The target is a ribbon-helix-helix domain-containing protein from Pseudomonadota.

Target sequence: MRLEPELWDALLEICEREGQDMSALVRRVEAEGHVGGRTSAVRVFVLDYFRIAATEDGHAAVGHGAPPRLRAAIQTRSAA

Starting minibinder sequence: PSREEMVRETKRKLRRALREIRALRRATKDRRKRSIIEDAEQYTRVILAIAPNDLPVAMALLPPVLETVRNAKKLAAR

Modelled complex:
Amino acid sequence: MRLEPELWDALLEICEREGQDMSALVRRVEAEGHVGGRTSAVRVFVLDYFRIAATEDGHAAVGHGAPPRLRAAIQTRSAA
Amino acid sequence: PSREEMVRETKRKLRRALREIRALRRATKDRRKRSIIEDAEQYTRVILAIAPNDLPVAMALLPPVLETVRNAKKLAAR
């Protein structure tokens, strides 16, 4: 898989903050599927993570050991 | 305007946004606020890196980047 260095650095940061193995996280993101293939799925995941983390409410919510997309889905179900 | 001109203009706007966020980060001493601004910096950095490879995505994400800069300014001022 080929990523821009900046995306690679950002993905590593997510893994450290979430306490996740890089290979496991990438496989999970890829399994969710995306129109643009593996590289696009990883880019969308990284972008979503930091978009959410760059807000006061979102920053408080990240870092709980799950991808932001999955965590957001869990939070929505719980808030019902 | 040509595709190359649009790439240059989009990158120019993203680089300006990144400079503003970096200045806010350096000026912000509160750890919590600074951490949020650092995440805004990463968002902008990643989009800037994508721009040469996926211009439509980078252009579509420019308004959200500008909103992120505005929010970072408000946070730093409080």
């Amino acid at each position: 898989m080929r990523l821009e260095p900046e995306l690679w650095d950002a993905l590593l940061e997510i893994c450290e903050r979430e306490g996740q193995d890089m290979s496991a996280l990438v496989r999970r993101v890829e399994a969710e599927g995306h129109v643009g293939g593996r590289t696009s799925a990883v880019r969308v995941f990284v972008l979503d993570y930091f978009r959410i983390a760059a807000t006061e409410d979102g920053h408080a919510a990240v870092g709980h050991g799950a991808p932001p997309r999955l965590r957001a889905a869990i939070q929505t179900r719980s808030a019902a | 305007p040509s595709r190359e001109e649009m790439v240059r203009e989009t990158k120019r706007k993203l680089r300006r946004a990144l400079r503003e966020i970096r200045a806010l980060r350096r000026a912000t001493k509160d750890r919590r606020k600074r951490s949020i601004i650092e995440d805004a910096e990463q968002y902008t950095r990643v989009i800037l890196a994508i721009a040469p490879n996926d211009l439509p995505v980078a252009m579509a994400l420019l308004p959200p980047v500008l909103e992120t800069v505005r929010n970072a300014k408000k946070l730093a001022a409080r």

Every structure and every effect on binding described here is predicted by computation, not measured.

## Step 1: Ala49

What happens with lysine in place of Ala49, on the binder's second helix?

Prediction: The variant ranks lower, and the starting design remains the incumbent, the best so far. Alanine rests against the target's Glu4 and Glu6. Lysine forms a salt bridge with Glu6 but leaves Glu4, and the binder's Arg45 loses its own contact with Glu6. The new charge pair may be worth less than the packing it displaces.

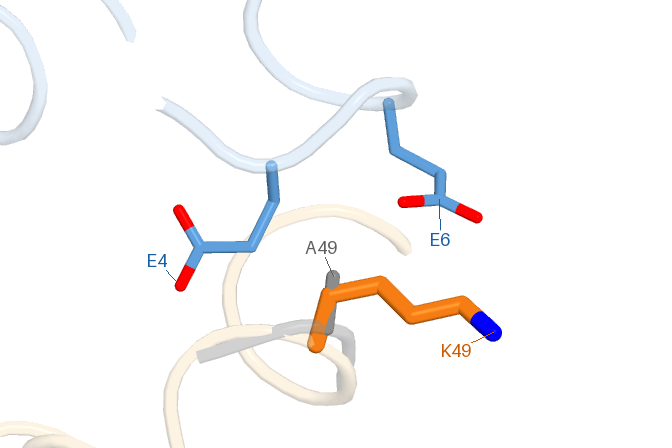
Lysine (orange) in place of Ala49 (gray), with the target's Glu4 and Glu6 in blue. The close-ups each come from a single predicted structure, whose polar contacts are dashed; the text goes by what most predictions agree on, which may be fewer bonds.

## Step 2: Ile47

How does alanine in place of Ile47, on the same helix, fare?

Prediction: It ranks higher and is carried forward. Isoleucine lies against the target's Leu47, which alanine hardly reaches, but Leu61 on the binder's third helix now meets that leucine. Trimming one side chain may let another settle onto the hydrophobic surface.

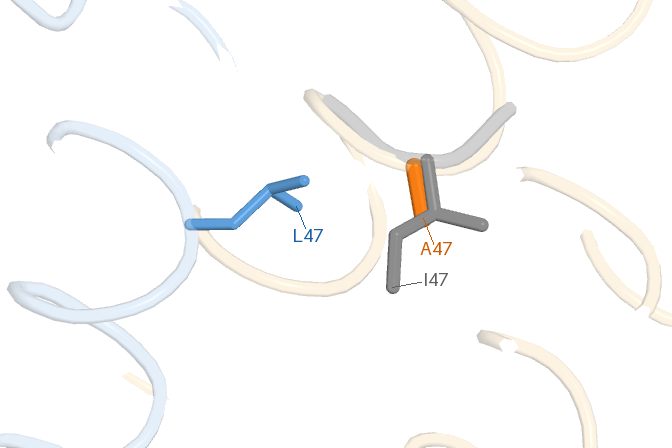
Alanine in place of Ile47, with the target's Leu47.

## Step 3: Asp54

What does serine in place of Asp54 do in the loop between the binder's second and third helices?

Prediction: The design ranks far lower, so aspartate stays. Asp54 only grazes the target's Arg43, yet the serine variant cannot be placed reliably on the target. Losing a negative charge near arginine may matter, but so faint a contact does not explain so large a drop.

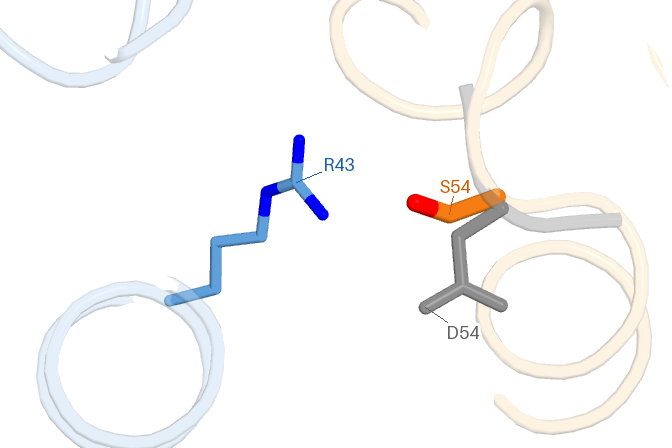
Serine in place of Asp54, overlaid on the earlier design's pose, with the target's Arg43.

## Step 4: Asp39

Where does histidine in place of Asp39, on the second helix, leave the binder?

Prediction: Ranking higher, this variant becomes the incumbent. Aspartate has a salt bridge to the target's Arg17 and a hydrogen bond to its His59, but sits near the like-charged Glu13. Histidine gives up those bonds, keeps the packing against the target's Phe50, Ala53 and Ala54, and both touches and hydrogen-bonds to its His64.

Elsewhere, binder Ser35 settles against target His59, while binder Tyr43 and Ile50 lose contact with target Phe50 and Leu47, respectively. Relief from charge repulsion and the new histidine pairing plausibly outweigh the losses.

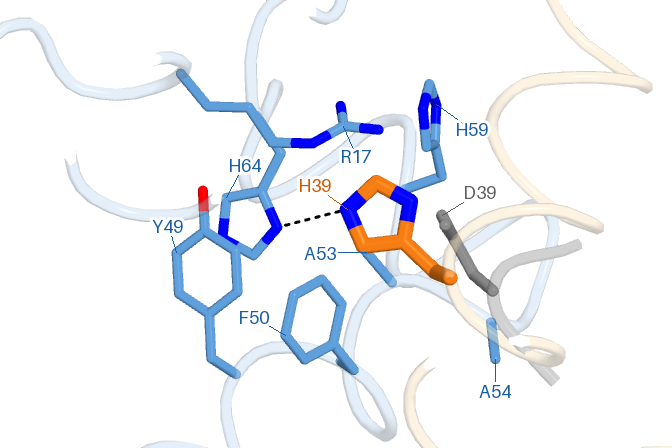
Histidine in place of Asp39, with target residues including Arg17, Phe50, His59 and His64.

## Step 5: Arg45 and Ala49

What if the binder's second helix takes both glutamate in place of Arg45 and leucine in place of Ala49?

Prediction: The pair ranks far lower and is dropped. In the incumbent, Arg45 lies against the target's Glu6 and forms a salt bridge with its Asp9, while Ala49 meets its Glu4 and Glu6. The variant has no dependable bound structure. An added negative charge and a larger hydrophobic group could each suit this acidic patch poorly, but their effects cannot be separated.

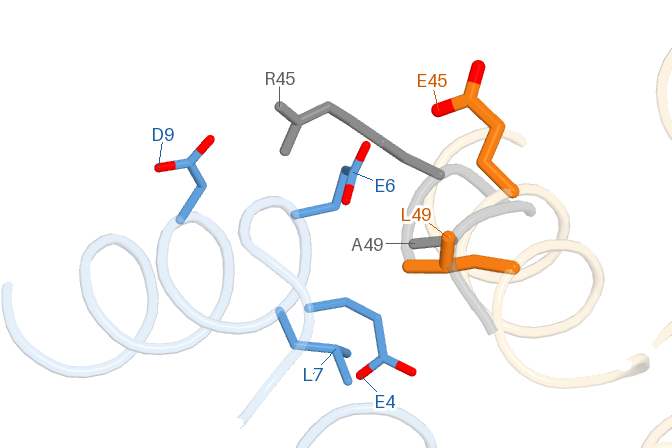
Glutamate in place of Arg45 and leucine in place of Ala49, with the target's Glu4, Glu6, Leu7 and Asp9.

## Step 6: Ala27

How does the binder respond to glycine in place of Ala27, on its first helix?

Prediction: Its rank is essentially unchanged, and the incumbent stays. Neither residue makes lasting contact with the target. Glycine tends to loosen a helix, but no such cost is apparent here.

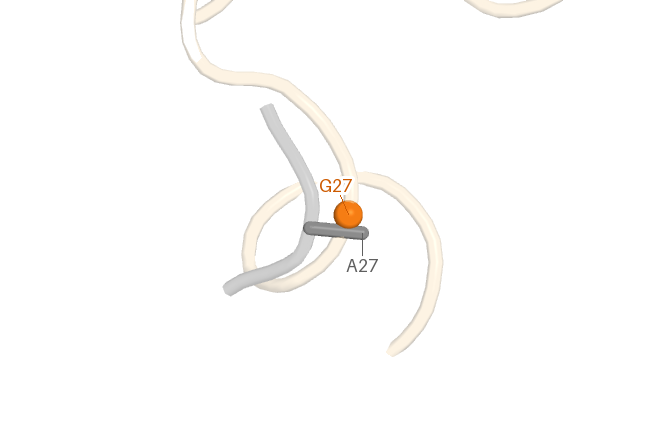
Glycine in place of Ala27, with no target residue near enough to be drawn.

## Step 7: Ser35

What comes of alanine in place of Ser35, on the binder's second helix?

Prediction: The two designs rank about level, so the mutation is not adopted. Serine touches and hydrogen-bonds to the target's His59, whereas alanine, lacking the hydroxyl, only brushes it. That bond seems to add little, perhaps because water can satisfy the same groups.

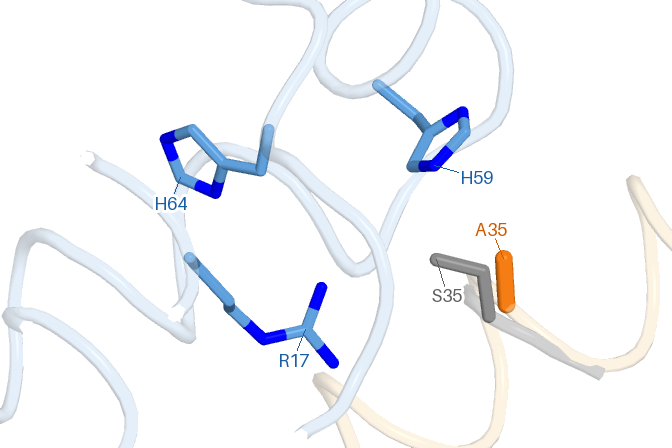
Alanine in place of Ser35, with the target's Arg17, His59 and His64.

## Step 8: Glu38 and Ala40

What follows from aspartate in place of Glu38 together with glycine in place of Ala40, both on the binder's second helix?

Prediction: The rank holds roughly steady, and neither mutation is kept. Glu38 forms a salt bridge with the target's Arg17, while the shorter aspartate only skims the target's Arg17 and Pro67. Position 40 has marginal contact with target Ala54 either way. The salt bridge appears dispensable, at least in this combination.

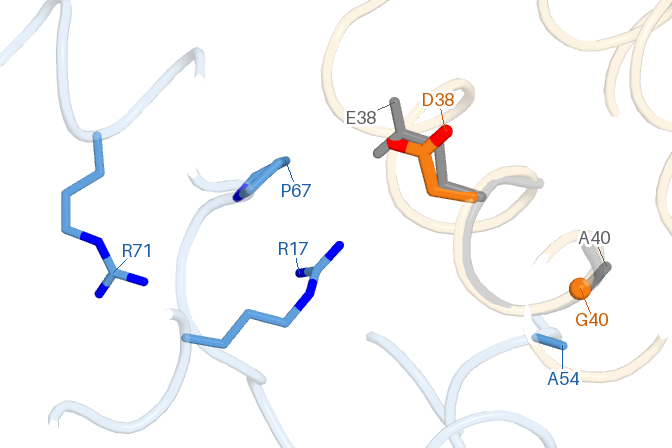
Aspartate in place of Glu38 and glycine in place of Ala40, with the target's Arg17, Ala54, Pro67 and Arg71.

## Step 9: Ser35

How does glycine in place of Ser35 compare with the incumbent?

Prediction: It ranks about the same and is set aside. Like alanine, glycine gives up the hydrogen bond and most of the contact with the target's His59. Both results suggest that the binder depends little on this serine.

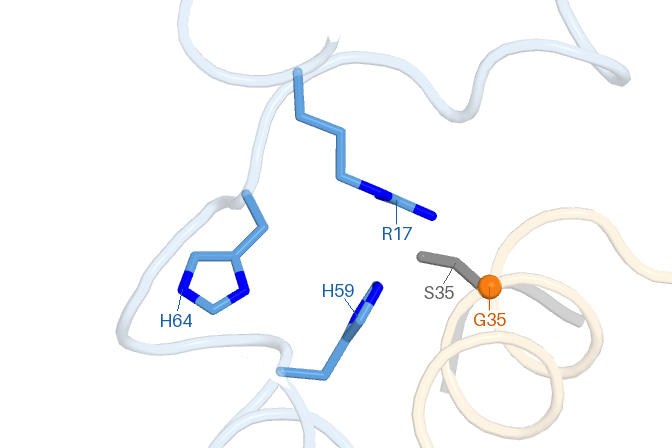
Glycine in place of Ser35, with the target's Arg17, His59 and His64.

## Step 10: Gln42

What is the effect of lysine in place of Gln42, midway along the binder's second helix?

Prediction: There is no clear change in rank, so glutamine remains. Gln42 hydrogen-bonds to the target's Glu13 and leans on its Phe50. Lysine keeps the Phe50 contact, reaches target Ala10 and forms salt bridges with target Asp9 and Glu13, while binder Asn53 gains packing against target Glu4. The cost of drawing charged groups out of water may cancel what the new pairs offer.

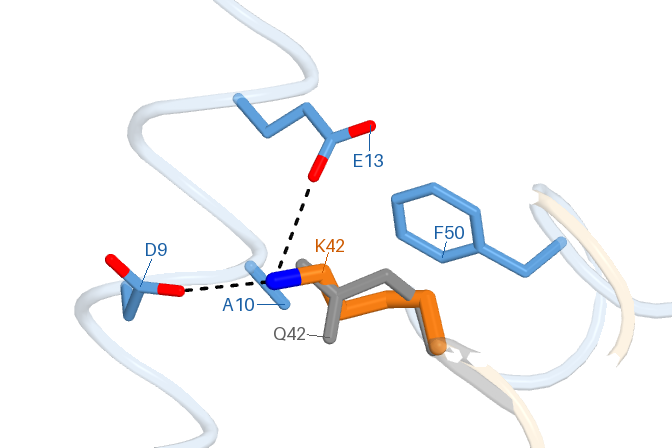
Lysine in place of Gln42, with the target's Asp9, Ala10, Glu13 and Phe50.

## Step 11: Asp54

What happens when the binder's loop carries glutamine in place of Asp54?

Prediction: This variant ranks far lower and is discarded. In the current incumbent, Asp54 forms a salt bridge with the target's Arg43. With the longer, neutral glutamine, no trustworthy binding arrangement emerges. Taken with the serine result, this suggests that polarity alone cannot replace aspartate's charge and shape.

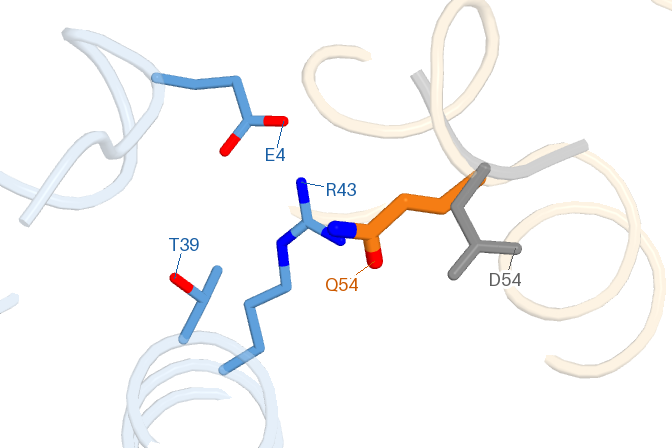
Glutamine in place of Asp54, overlaid on the earlier design's pose, with the target's Glu4, Thr39 and Arg43.

## Step 12: Ile36

How does tyrosine in place of Ile36 fare on the binder's second helix?

Prediction: It ranks far lower, and isoleucine is retained. Ile36 nestles against the target's Ala54, Thr55, Glu56 and His59. Tyrosine keeps Ala54 and Thr55 and hydrogen-bonds to the Ala54 backbone, but leaves Glu56 and His59.

The binder also loses the salt bridge from Arg32 to target Glu56 and the contacts from Ser35 to target His59, although its Ile50 regains target Leu47. The large ring probably fits poorly and unsettles its neighbors.

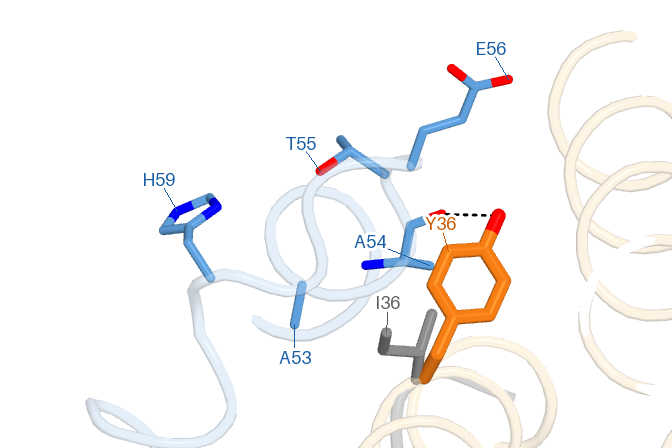
Tyrosine in place of Ile36, with the target's Ala53, Ala54, Thr55, Glu56 and His59.

## Step 13: Ser35 and Leu61

What results from alanine in place of Ser35 plus histidine in place of Leu61, on the binder's second and third helices?

Prediction: Together they rank higher, and both pass into the new incumbent. Alanine again gives up the hydrogen bond to the target's His59, while histidine lies against target Leu47 as leucine does. Elsewhere, binder Tyr43 meets target Phe50, binder Ile50 meets target Leu7, and binder Asp54 gains a hydrogen bond to target Ser40.

Since the alanine alone makes little difference in step 7, the gain likely involves His61, by itself or in combination, perhaps through a small shift in how the binder sits.

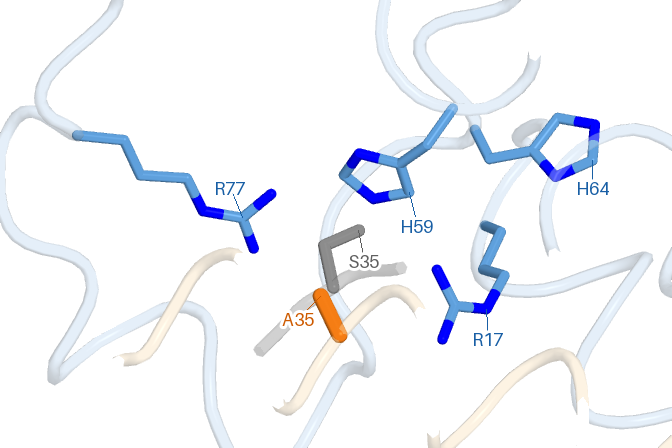
Alanine in place of Ser35, with the target's Arg17, His59, His64 and Arg77.

## Step 14: Ala49 and His61

Where does the binder stand with histidine in place of Ala49 and asparagine in place of His61?

Prediction: It ranks lower, leaving the incumbent as it is. His49 keeps alanine's contact with the target's Glu6, but Asn61 scarcely reaches target Leu47, on which His61 rests. Binder Pro64 also parts from target Arg51, while binder Asn53 gains packing against target Glu4. A looser third helix could explain the drop, though neither mutation is tested alone.

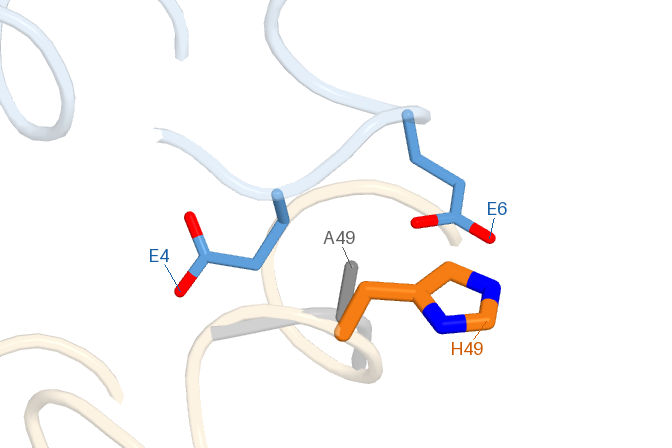
Histidine in place of Ala49, with the target's Glu4 and Glu6.

## Step 15: Asp54

What about threonine in place of Asp54, in the binder's loop?

Prediction: Threonine ranks far lower and is not kept. The incumbent's aspartate hydrogen-bonds to the target's Ser40 and lies against its Arg43 in a salt bridge. Threonine retains only a glancing contact with Arg43. Serine, glutamine and threonine differ in shape but are all neutral, so the missing negative charge is the likeliest shared cause.

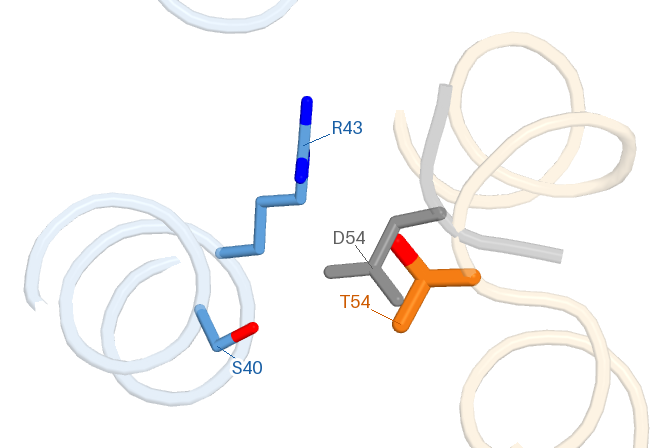
Threonine in place of Asp54, with the target's Ser40 and Arg43.

## Step 16: Leu75

What does phenylalanine in place of Leu75 do near the end of the binder's third helix?

Prediction: The variant ranks on a par with the incumbent, which stays. Both side chains rest against the target's Glu56. The aromatic ring finds no new partner, which may be why its extra surface makes little difference.

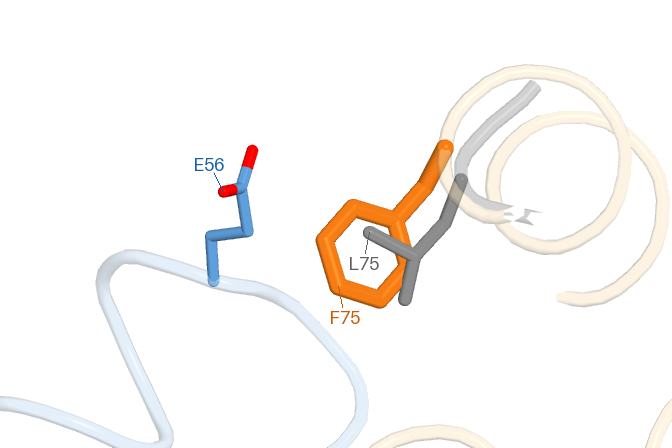
Phenylalanine in place of Leu75, with the target's Glu56.

## Step 17: His61

How does the binder rank with tyrosine in place of His61, on its third helix?

Prediction: It ranks lower, so histidine stays. Tyrosine keeps histidine's contact with the target's Leu47, extends to its Val44 and Asp48, and hydrogen-bonds to Asp48. These contacts do not explain the drop, a reminder that touching more of the target need not improve predicted binding.

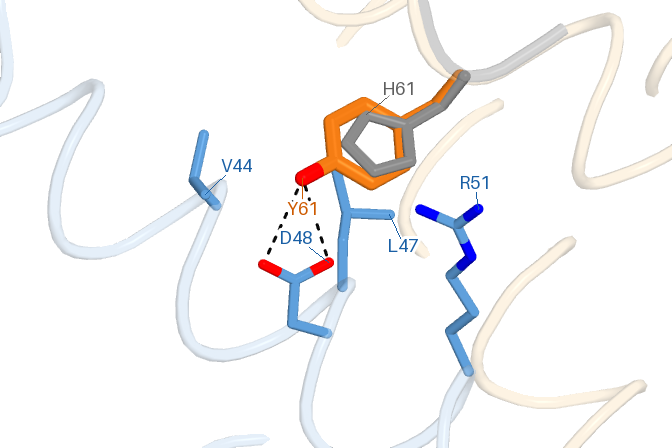
Tyrosine in place of His61, with the target's Val44, Leu47, Asp48 and Arg51.

## What the predictions favor

The best design overall comes from step 13. It carries alanine in place of Ser35, histidine in place of Asp39, alanine in place of Ile47 and histidine in place of Leu61. It ranks far higher than the start, and its interface is predicted with confidence.

Final sequence: PSREEMVRETKRKLRRALREIRALRRATKDRRKRAIIEHAEQYTRVALAIAPNDLPVAMAHLPPVLETVRNAKKLAAR

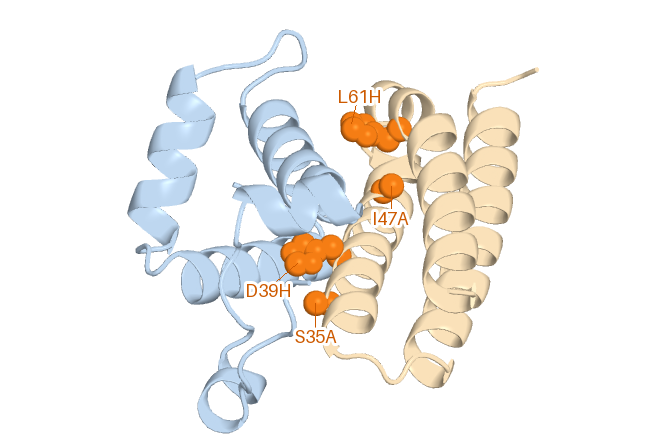
The whole final complex, with the target pale blue, the binder pale orange and the side chains that differ from the start as orange spheres.

The predictions favor a binder whose second helix carries most of the interface. Its Tyr43, Val46 and Ile50 cover a hydrophobic surface that includes the target's Leu7, Val46, Leu47 and Phe50, although these binder positions were never varied. Alongside, the polar Gln42 and positive Arg45 face the target's acidic Glu13 and Asp9.

The clearest preferences in the binder are for aspartate at 54, facing target Ser40 and Arg43, and for isoleucine over bulky tyrosine at 36. Histidine is favored over aspartate at 39, and a small alanine at both 47 and 49. At 61, histidine against target Leu47 features in the highest-ranked design. Binder positions 27, 35, 38, 40, 42 and 75 tolerate the mutations tried.

The predictions argue against a neutral residue at 54, tyrosine at 36 or 61, lysine at 49, and pairing a larger residue at 49 with glutamate at 45 or asparagine at 61. They also caution against gaining a salt bridge or hydrogen bond at the expense of the packing around it.